User: The target is an anti-anti-sigma factor from an unclassified Mycobacterium: MAPSGTCRLYRPDPIHVGEVERWGRAEASATATANLVVVSVRGEVDASNGIDLTGYVERHLGIAGTLVLDLSGVGFFGASGLAALRRIDLCCDRTRWQLVASAAVRRALRACHAEDLPQAESVAAAQRQFGGRTEQSAVLVSSSR

The starting binder is an antibody Fv: VH: EVQLVESGGGLIQPGGSLRLSCAASGLTVSKYAMHWVRQAPGKGLEWVSVLLPDGTTKYADSVKGRFTISRNNSKNTLYLQMNSLRAEDTAIYYCARKYRMRLDSWGQGTLVTVSS VL: DIQMTQSPSSVSASVGDRVTITCRASQGIFEFLAWYQQKPGKAPQLLIYAASNLESGVPPRFSGSGSGTDFTLTITSLQPEDFASYYCQQLLNASKFTFGGGTKVEIK

Predicted starting complex, target first:
Amino acid sequence: MAPSGTCRLYRPDPIHVGEVERWGRAEASATATANLVVVSVRGEVDASNGIDLTGYVERHLGIAGTLVLDLSGVGFFGASGLAALRRIDLCCDRTRWQLVASAAVRRALRACHAEDLPQAESVAAAQRQFGGRTEQSAVLVSSSR
Amino acid sequence: EVQLVESGGGLIQPGGSLRLSCAASGLTVSKYAMHWVRQAPGKGLEWVSVLLPDGTTKYADSVKGRFTISRNNSKNTLYLQMNSLRAEDTAIYYCARKYRMRLDSWGQGTLVTVSS
Amino acid sequence: DIQMTQSPSSVSASVGDRVTITCRASQGIFEFLAWYQQKPGKAPQLLIYAASNLESGVPPRFSGSGSGTDFTLTITSLQPEDFASYYCQQLLNASKFTFGGGTKVEIK
């Protein structure tokens, strides 16, 4: 998968499918409500599966929607994981998104100087931020808090 | 229509201090990684410092301990406090906004000259 | 730190020429490299991000390619307004950006 740096495909808001994808020592699932997608990953993200992570997220993005990428279950996160996150950031040019990091992911972000990526403390915190508004404006979230 | 405007440059003696400002419009400085990049006369671009949305700061080794990056959110303005200035700090100083893997917005720069 | 080596440091060229500038990273940076143009007396302006994507408003005679450690900026038909300095920049480590040394494109 060689992304061009932006998301170009229209995707309708997905209905929760329940299906788990496995990529070596990692697995991912997605759930959806109205215009919010939560992608959850557990296990290890390394050179063998970073592209799979990017591709999975791209397949689940909706137009003008929001994304929570839940990596709280990730125990190992290497350089290819960082590359995947930066590709996701490029891919989400029109999608507001937040990352929920595990300790391993937070250490990798700090070590690789990637703390500029948008982060939330928990899936619940990210969901409250998105679930309390119609979708598009961080301004409403900022002013309510 | 993002606009970044630097000010506060000037002529200063070695050992002196100077504070640069970068006033922003069309973007909220606290939402983005904001950078200072400098360019000595006739030379290339040199990264100086970054301030992240969460308040984290980083500095080039050549300025660490002497320069401090900060912001005032109510004025939507980024600052660079420069202390213990040296001749080699002479440069045009640019502020820049990072937007998704690129420095997409730059100010026009402010000149700092350090000489006696 | 990731060091960026840019070549050539200068090139003399005529209007209509094809100009190629290269940039090499000291370690793999995937595609996370940007190119900037700086005209005399002006601030740098973004041309290309993520190695190959043209920023909005950039003329299509500019193109970028590469991944990993080796990157190229190409101008396919040099115009008078393209006589400027060009810089690459790695963005894999976004809190410690490093720039290439620059390439000055001069009229022959």

Where do they meet?

Reply: The site combines helical target residues, including A83, R86, R87, D89 and L90, with loop residues such as D93, H113, E115 and D116. In the starting model, light F32 lies against A83, R86 and R87, CDR-H3 reaches toward L90 and D93, and CDR-L3 runs alongside H113.

Binder residues are marked heavy or light and numbered sequentially along each chain, not by an antibody scheme. Unmarked residues belong to the target. All structures and outcomes here are computed predictions, judged at the interface, rather than measurements.

User: What happens in the first round, with heavy D54N?

Reply: The predicted effect is positive, and the replacement is carried forward. It removes a negative charge from CDR-H2 while keeping nearly the same shape. Neither aspartate nor asparagine makes a lasting contact with the target, so the contacts don't explain the gain. One possibility is that a less negative loop sits more comfortably near the acidic E115 and D116.

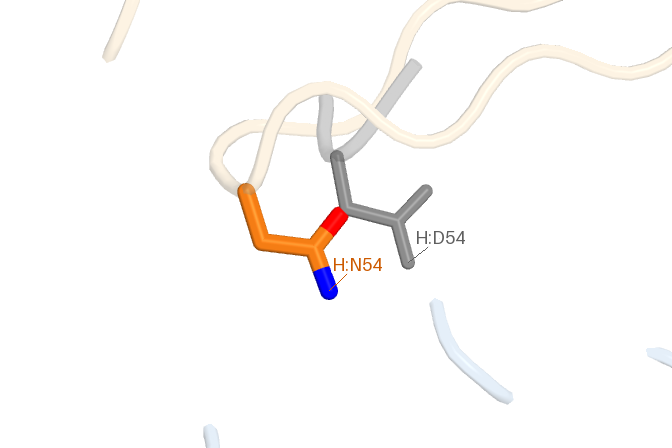
Heavy D54N, with the old side chain gray and the new one orange; target residues are blue in the close-ups, but none is near enough to appear here. Throughout, dashed lines are the polar contacts of just the one model drawn; the text counts only contacts that most of the models share.

User: What about heavy K98H, in CDR-H3?

Reply: It underperforms the best design so far in silico by a wide margin, so lysine stays. Heavy K98 rests against D116 and forms a salt bridge with it, despite lying near the positive R86. Histidine is shorter and mostly uncharged, so it probably cannot maintain that pairing. The variant cannot be placed reliably on the target, however, which leaves its contacts unknown.

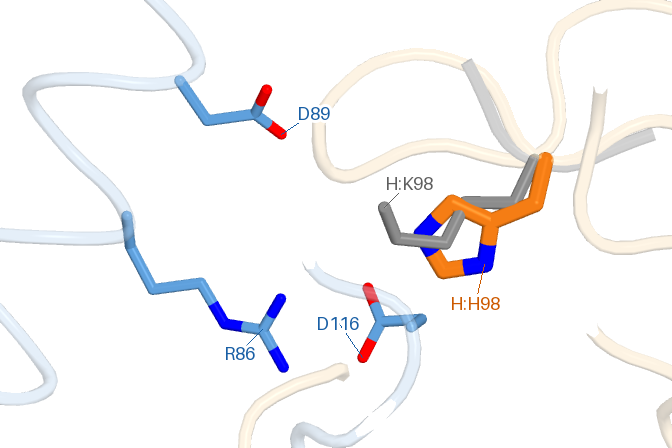
Heavy K98H, overlaid on the earlier design's pose, with target R86, D89 and D116.

User: How does heavy K58Y fare in CDR-H2?

Reply: Its predicted effect is negative, and it is dropped. Lysine hydrogen-bonds to H113 and forms a salt bridge with E115, whereas tyrosine offers only a hydrogen bond to E115. Light S95 also loses its hydrogen bonds to the H113 backbone, and light K96 no longer rests on H113. This suggests that the charge pair helps hold the target loop against both chains.

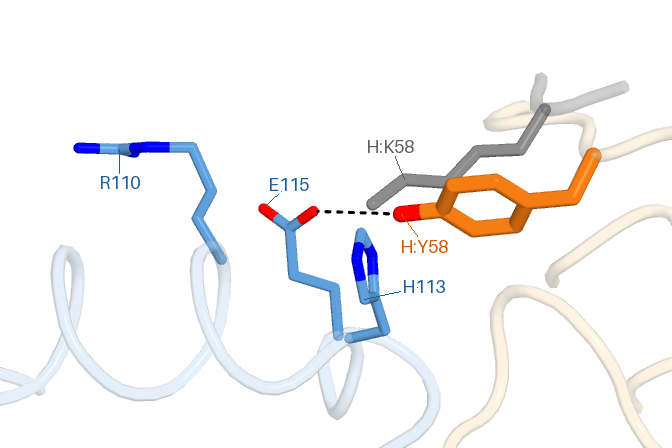
Heavy K58Y beside target R110, H113 and E115.

User: And light N93Q, in CDR-L3?

Reply: The predicted effect is strongly positive, so it joins heavy D54N in the best design so far. Both asparagine and glutamine lie against C112 and H113. Glutamine carries the same amide on a side chain one carbon longer, which may let it settle more snugly there, but the unchanged partners don't account for so large a gain.

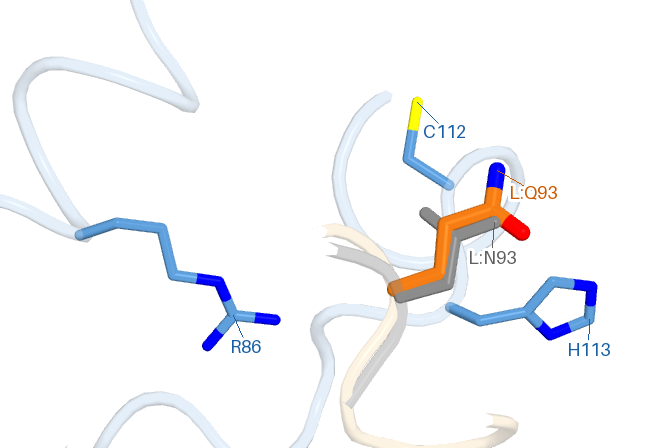
Light N93Q with target R86, C112 and H113.

User: With those two in place, what does heavy L52F do?

Reply: It underperforms badly in silico, and leucine is kept. Either side chain at this CDR-H2 position sits against E115 and D116. With phenylalanine, though, heavy K58 loses its hydrogen bond to H113 and its salt bridge with E115. Light S95 also trades its backbone pairing with H113 for a different hydrogen bond to that residue. The bulkier ring seems to disturb its neighbors' interactions while preserving its own.

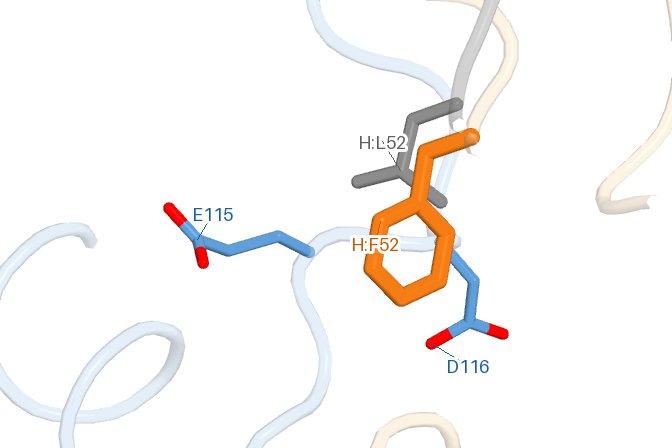
Heavy L52F next to target E115 and D116.

User: What comes of light A94G?

Reply: The predicted effect is neutral, so alanine remains. This CDR-L3 residue pairs with H113 through a backbone-to-backbone hydrogen bond, which glycine makes too. Next door, light S95 gains a hydrogen bond to E115 but loses its packing against H113 and its bonds to the E115 and D116 backbones. On balance, the methyl group appears dispensable.

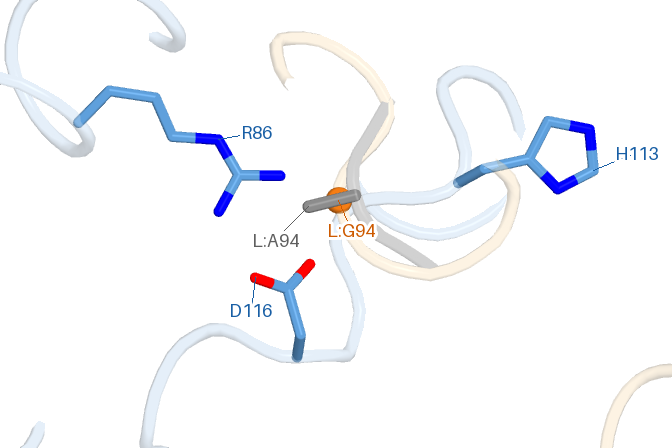
Light A94G with target R86, H113 and D116.

User: Over in CDR-H1, how does heavy G26S do?

Reply: It comes out about level in silico and is not adopted. Glycine only grazes S144, outside the main site, and serine finds no consistent partner. Heavy R100 picks up a hydrogen bond to the D89 backbone, with no evident benefit overall.

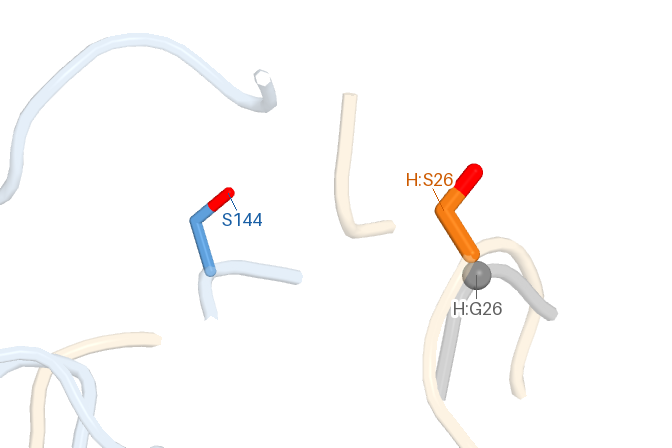
Heavy G26S and target S144.

User: And its neighbor, with heavy L27N?

Reply: The prediction is essentially unchanged, and leucine stays. Its faint contact with S144 disappears with asparagine, while heavy Y99 gains a hydrogen bond to D93. Exchanging a hydrophobic side chain for a polar one to so little effect suggests that this position contributes little to the interface.

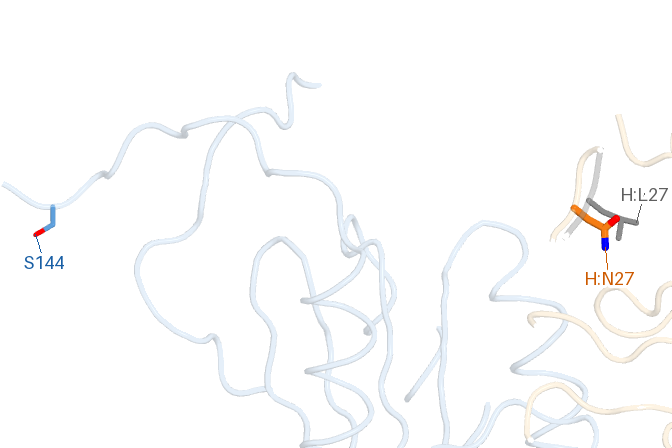
Heavy L27N and target S144.

User: What does heavy G26E give?

Reply: This round is neutral in silico, so glycine is retained. Glutamate adds length and a negative charge, but it loses the glancing contact with S144 and engages nothing steadily. The charge apparently has no partner here.

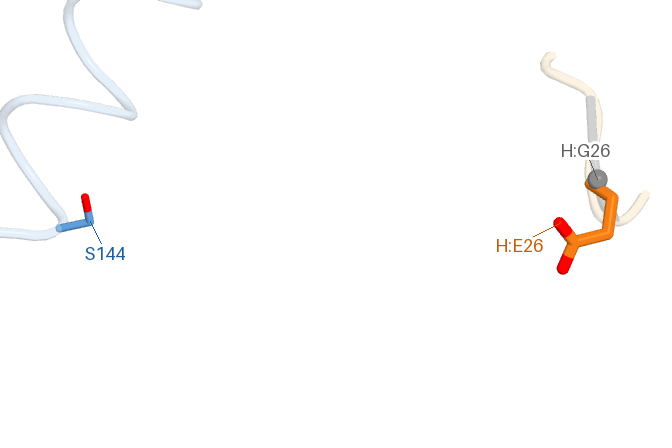
Heavy G26E shown with target S144.

User: How about light E31Q, in CDR-L1?

Reply: It underperforms in silico and is set aside. Glutamate forms a salt bridge with R87, whereas the similarly sized but neutral glutamine merely brushes it. Light F30 also loses contact with A79. Elsewhere, heavy Y99 and heavy R100 gain hydrogen bonds to the backbones of D93 and T95, respectively, and light A50 meets L90. These do not compensate, which points to the charge as the useful feature of light E31.

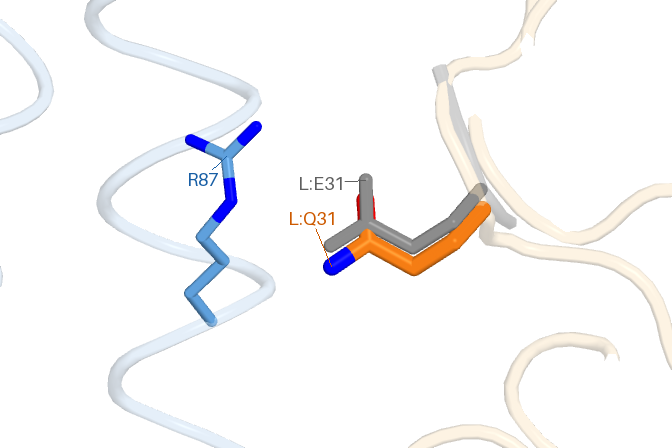
Light E31Q beside target R87.

User: What is the outcome for light S95L?

Reply: There is no appreciable predicted change, and serine stays. Leucine preserves this CDR-L3 position's backbone pairing and packing with H113, but replaces serine's hydrogen bonds to E115 and D116 with packing against them. Around it, heavy L52 loses its packing with E115, heavy K98 its packing with D116, and heavy K58 its hydrogen bond to H113, while heavy Y99 gains one to the D93 backbone. The gains and losses may roughly cancel.

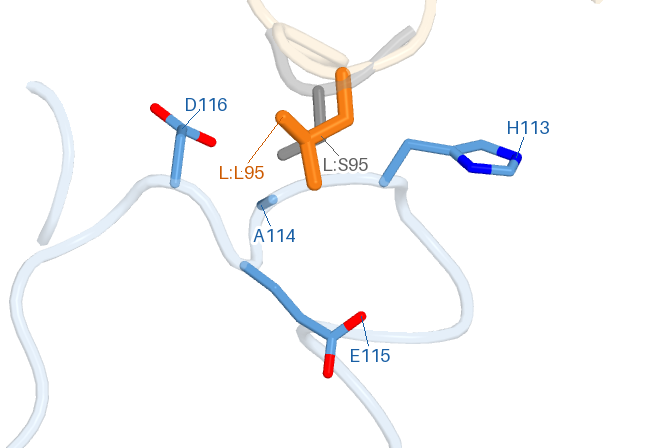
Light S95L with target H113, A114, E115 and D116.

User: And heavy G26Q?

Reply: It roughly matches the best design so far in silico and is not kept. Like serine and glutamate, glutamine gives up the marginal touch on S144 without establishing a contact of its own. Small, charged and longer neutral side chains all behave alike, as would be expected at the fringe of an interface.

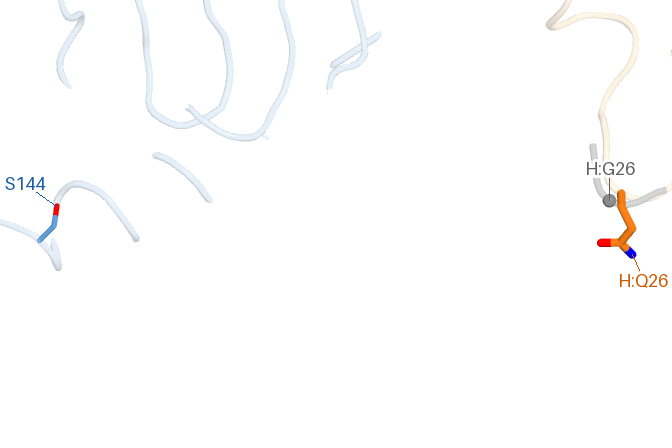
Heavy G26Q shown with target S144.

User: What happens with heavy M101E, in CDR-H3?

Reply: It outperforms the best design so far in silico and is carried forward. Methionine lies against R86 and L90. Glutamate keeps both contacts, reaches D89 and adds a salt bridge with R86, although its charge also comes close to the acidic D89 and D116.

The surroundings shift too. Heavy K31 gains a backbone hydrogen bond to R94 and packing against T95, and heavy Y32 hydrogen-bonds to D93. Heavy R100 loses its packing and salt bridge with D89, along with its bond to the C92 backbone. Pairing with R86 plausibly outweighs the repulsion, though the new CDR-H1 contacts may also contribute.

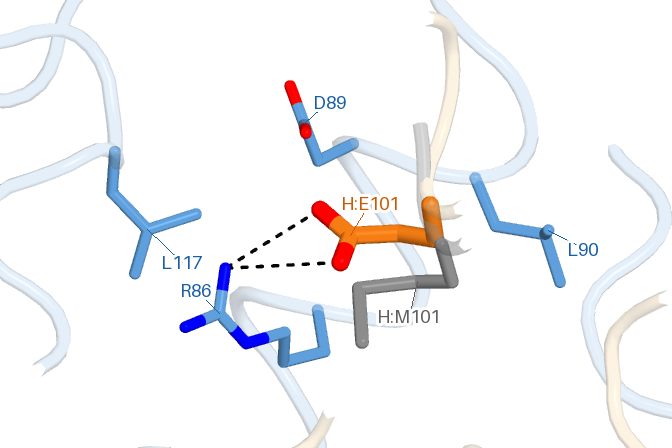
Heavy M101E among target R86, D89, L90 and L117.

User: On that background, how does heavy Y99W perform?

Reply: The predicted effect is neutral, so tyrosine remains. Tyrosine rests against D93, while tryptophan hydrogen-bonds to it. This CDR-H3 position seems to accommodate either aromatic residue, with no advantage from the larger ring system.

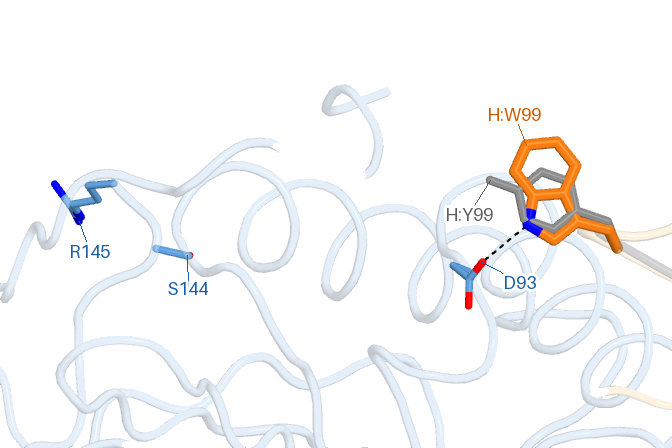
Heavy Y99W with target D93, S144 and R145.

User: What about light S95T?

Reply: It performs about equally in silico and is not taken up. Threonine keeps the hydrogen bonds to the H113 backbone and packs against H113 and D116, but gives up serine's bonds to E115 and D116. Heavy K58 also loses its bond to H113. Serine, leucine and threonine all preserve the backbone pairing with H113, which may be why this position tolerates each of them.

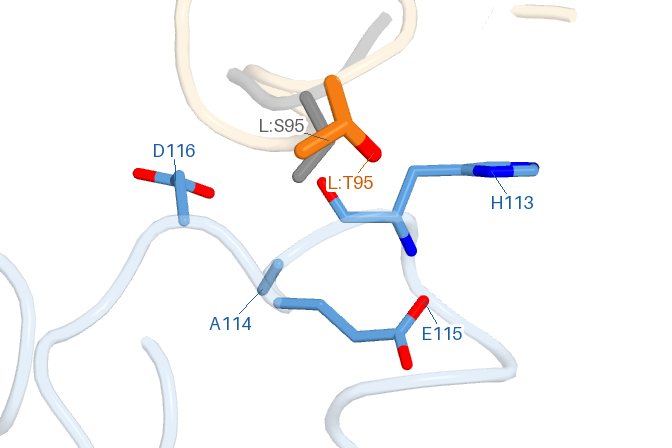
Light S95T beside target H113, A114, E115 and D116.

User: Which design is best overall?

Reply: It is heavy D54N + light N93Q + heavy M101E, which far outperforms the starting design in silico and has a confidently modelled interface. Its sequence is: VH: EVQLVESGGGLIQPGGSLRLSCAASGLTVSKYAMHWVRQAPGKGLEWVSVLLPNGTTKYADSVKGRFTISRNNSKNTLYLQMNSLRAEDTAIYYCARKYRERLDSWGQGTLVTVSS VL: DIQMTQSPSSVSASVGDRVTITCRASQGIFEFLAWYQQKPGKAPQLLIYAASNLESGVPPRFSGSGSGTDFTLTITSLQPEDFASYYCQQLLQASKFTFGGGTKVEIK

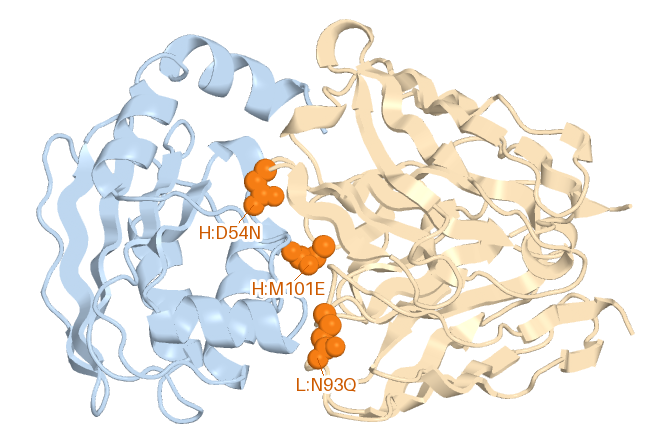
The whole final complex, with the target pale blue, the binder pale orange and the side chains that differ from the start as orange spheres.

User: What does this target want from a binder?

Reply: The predictions favor charges matched to each part of the site. The helical arginines suit acidic partners, with heavy E101 at R86 and light E31 at R87. The acidic loop suits lysines, with heavy K58 at E115 and heavy K98 at D116. At heavy position 54, neutral asparagine is preferred to aspartate, even without a direct contact.

Around those charges, they favor glutamine at light 93 against C112 and H113, and leucine over phenylalanine at heavy 52. The best model also pairs the backbones of light A94 and light S95 with H113, lays the aromatic light F30, light F32 and light Y49 along the helical surface, and sets heavy R100 against the stretch from L90 to D93. The aromatics and heavy R100 are never replaced, so their importance is inferred from contacts alone.

The replacements tried at heavy 26, 27 and 99 and at light 94 and 95 make little predicted difference. What the predictions argue against is removing the charge from heavy K58, heavy K98 or light E31, or adding bulk at heavy 52 that unsettles the bonds around H113 and E115.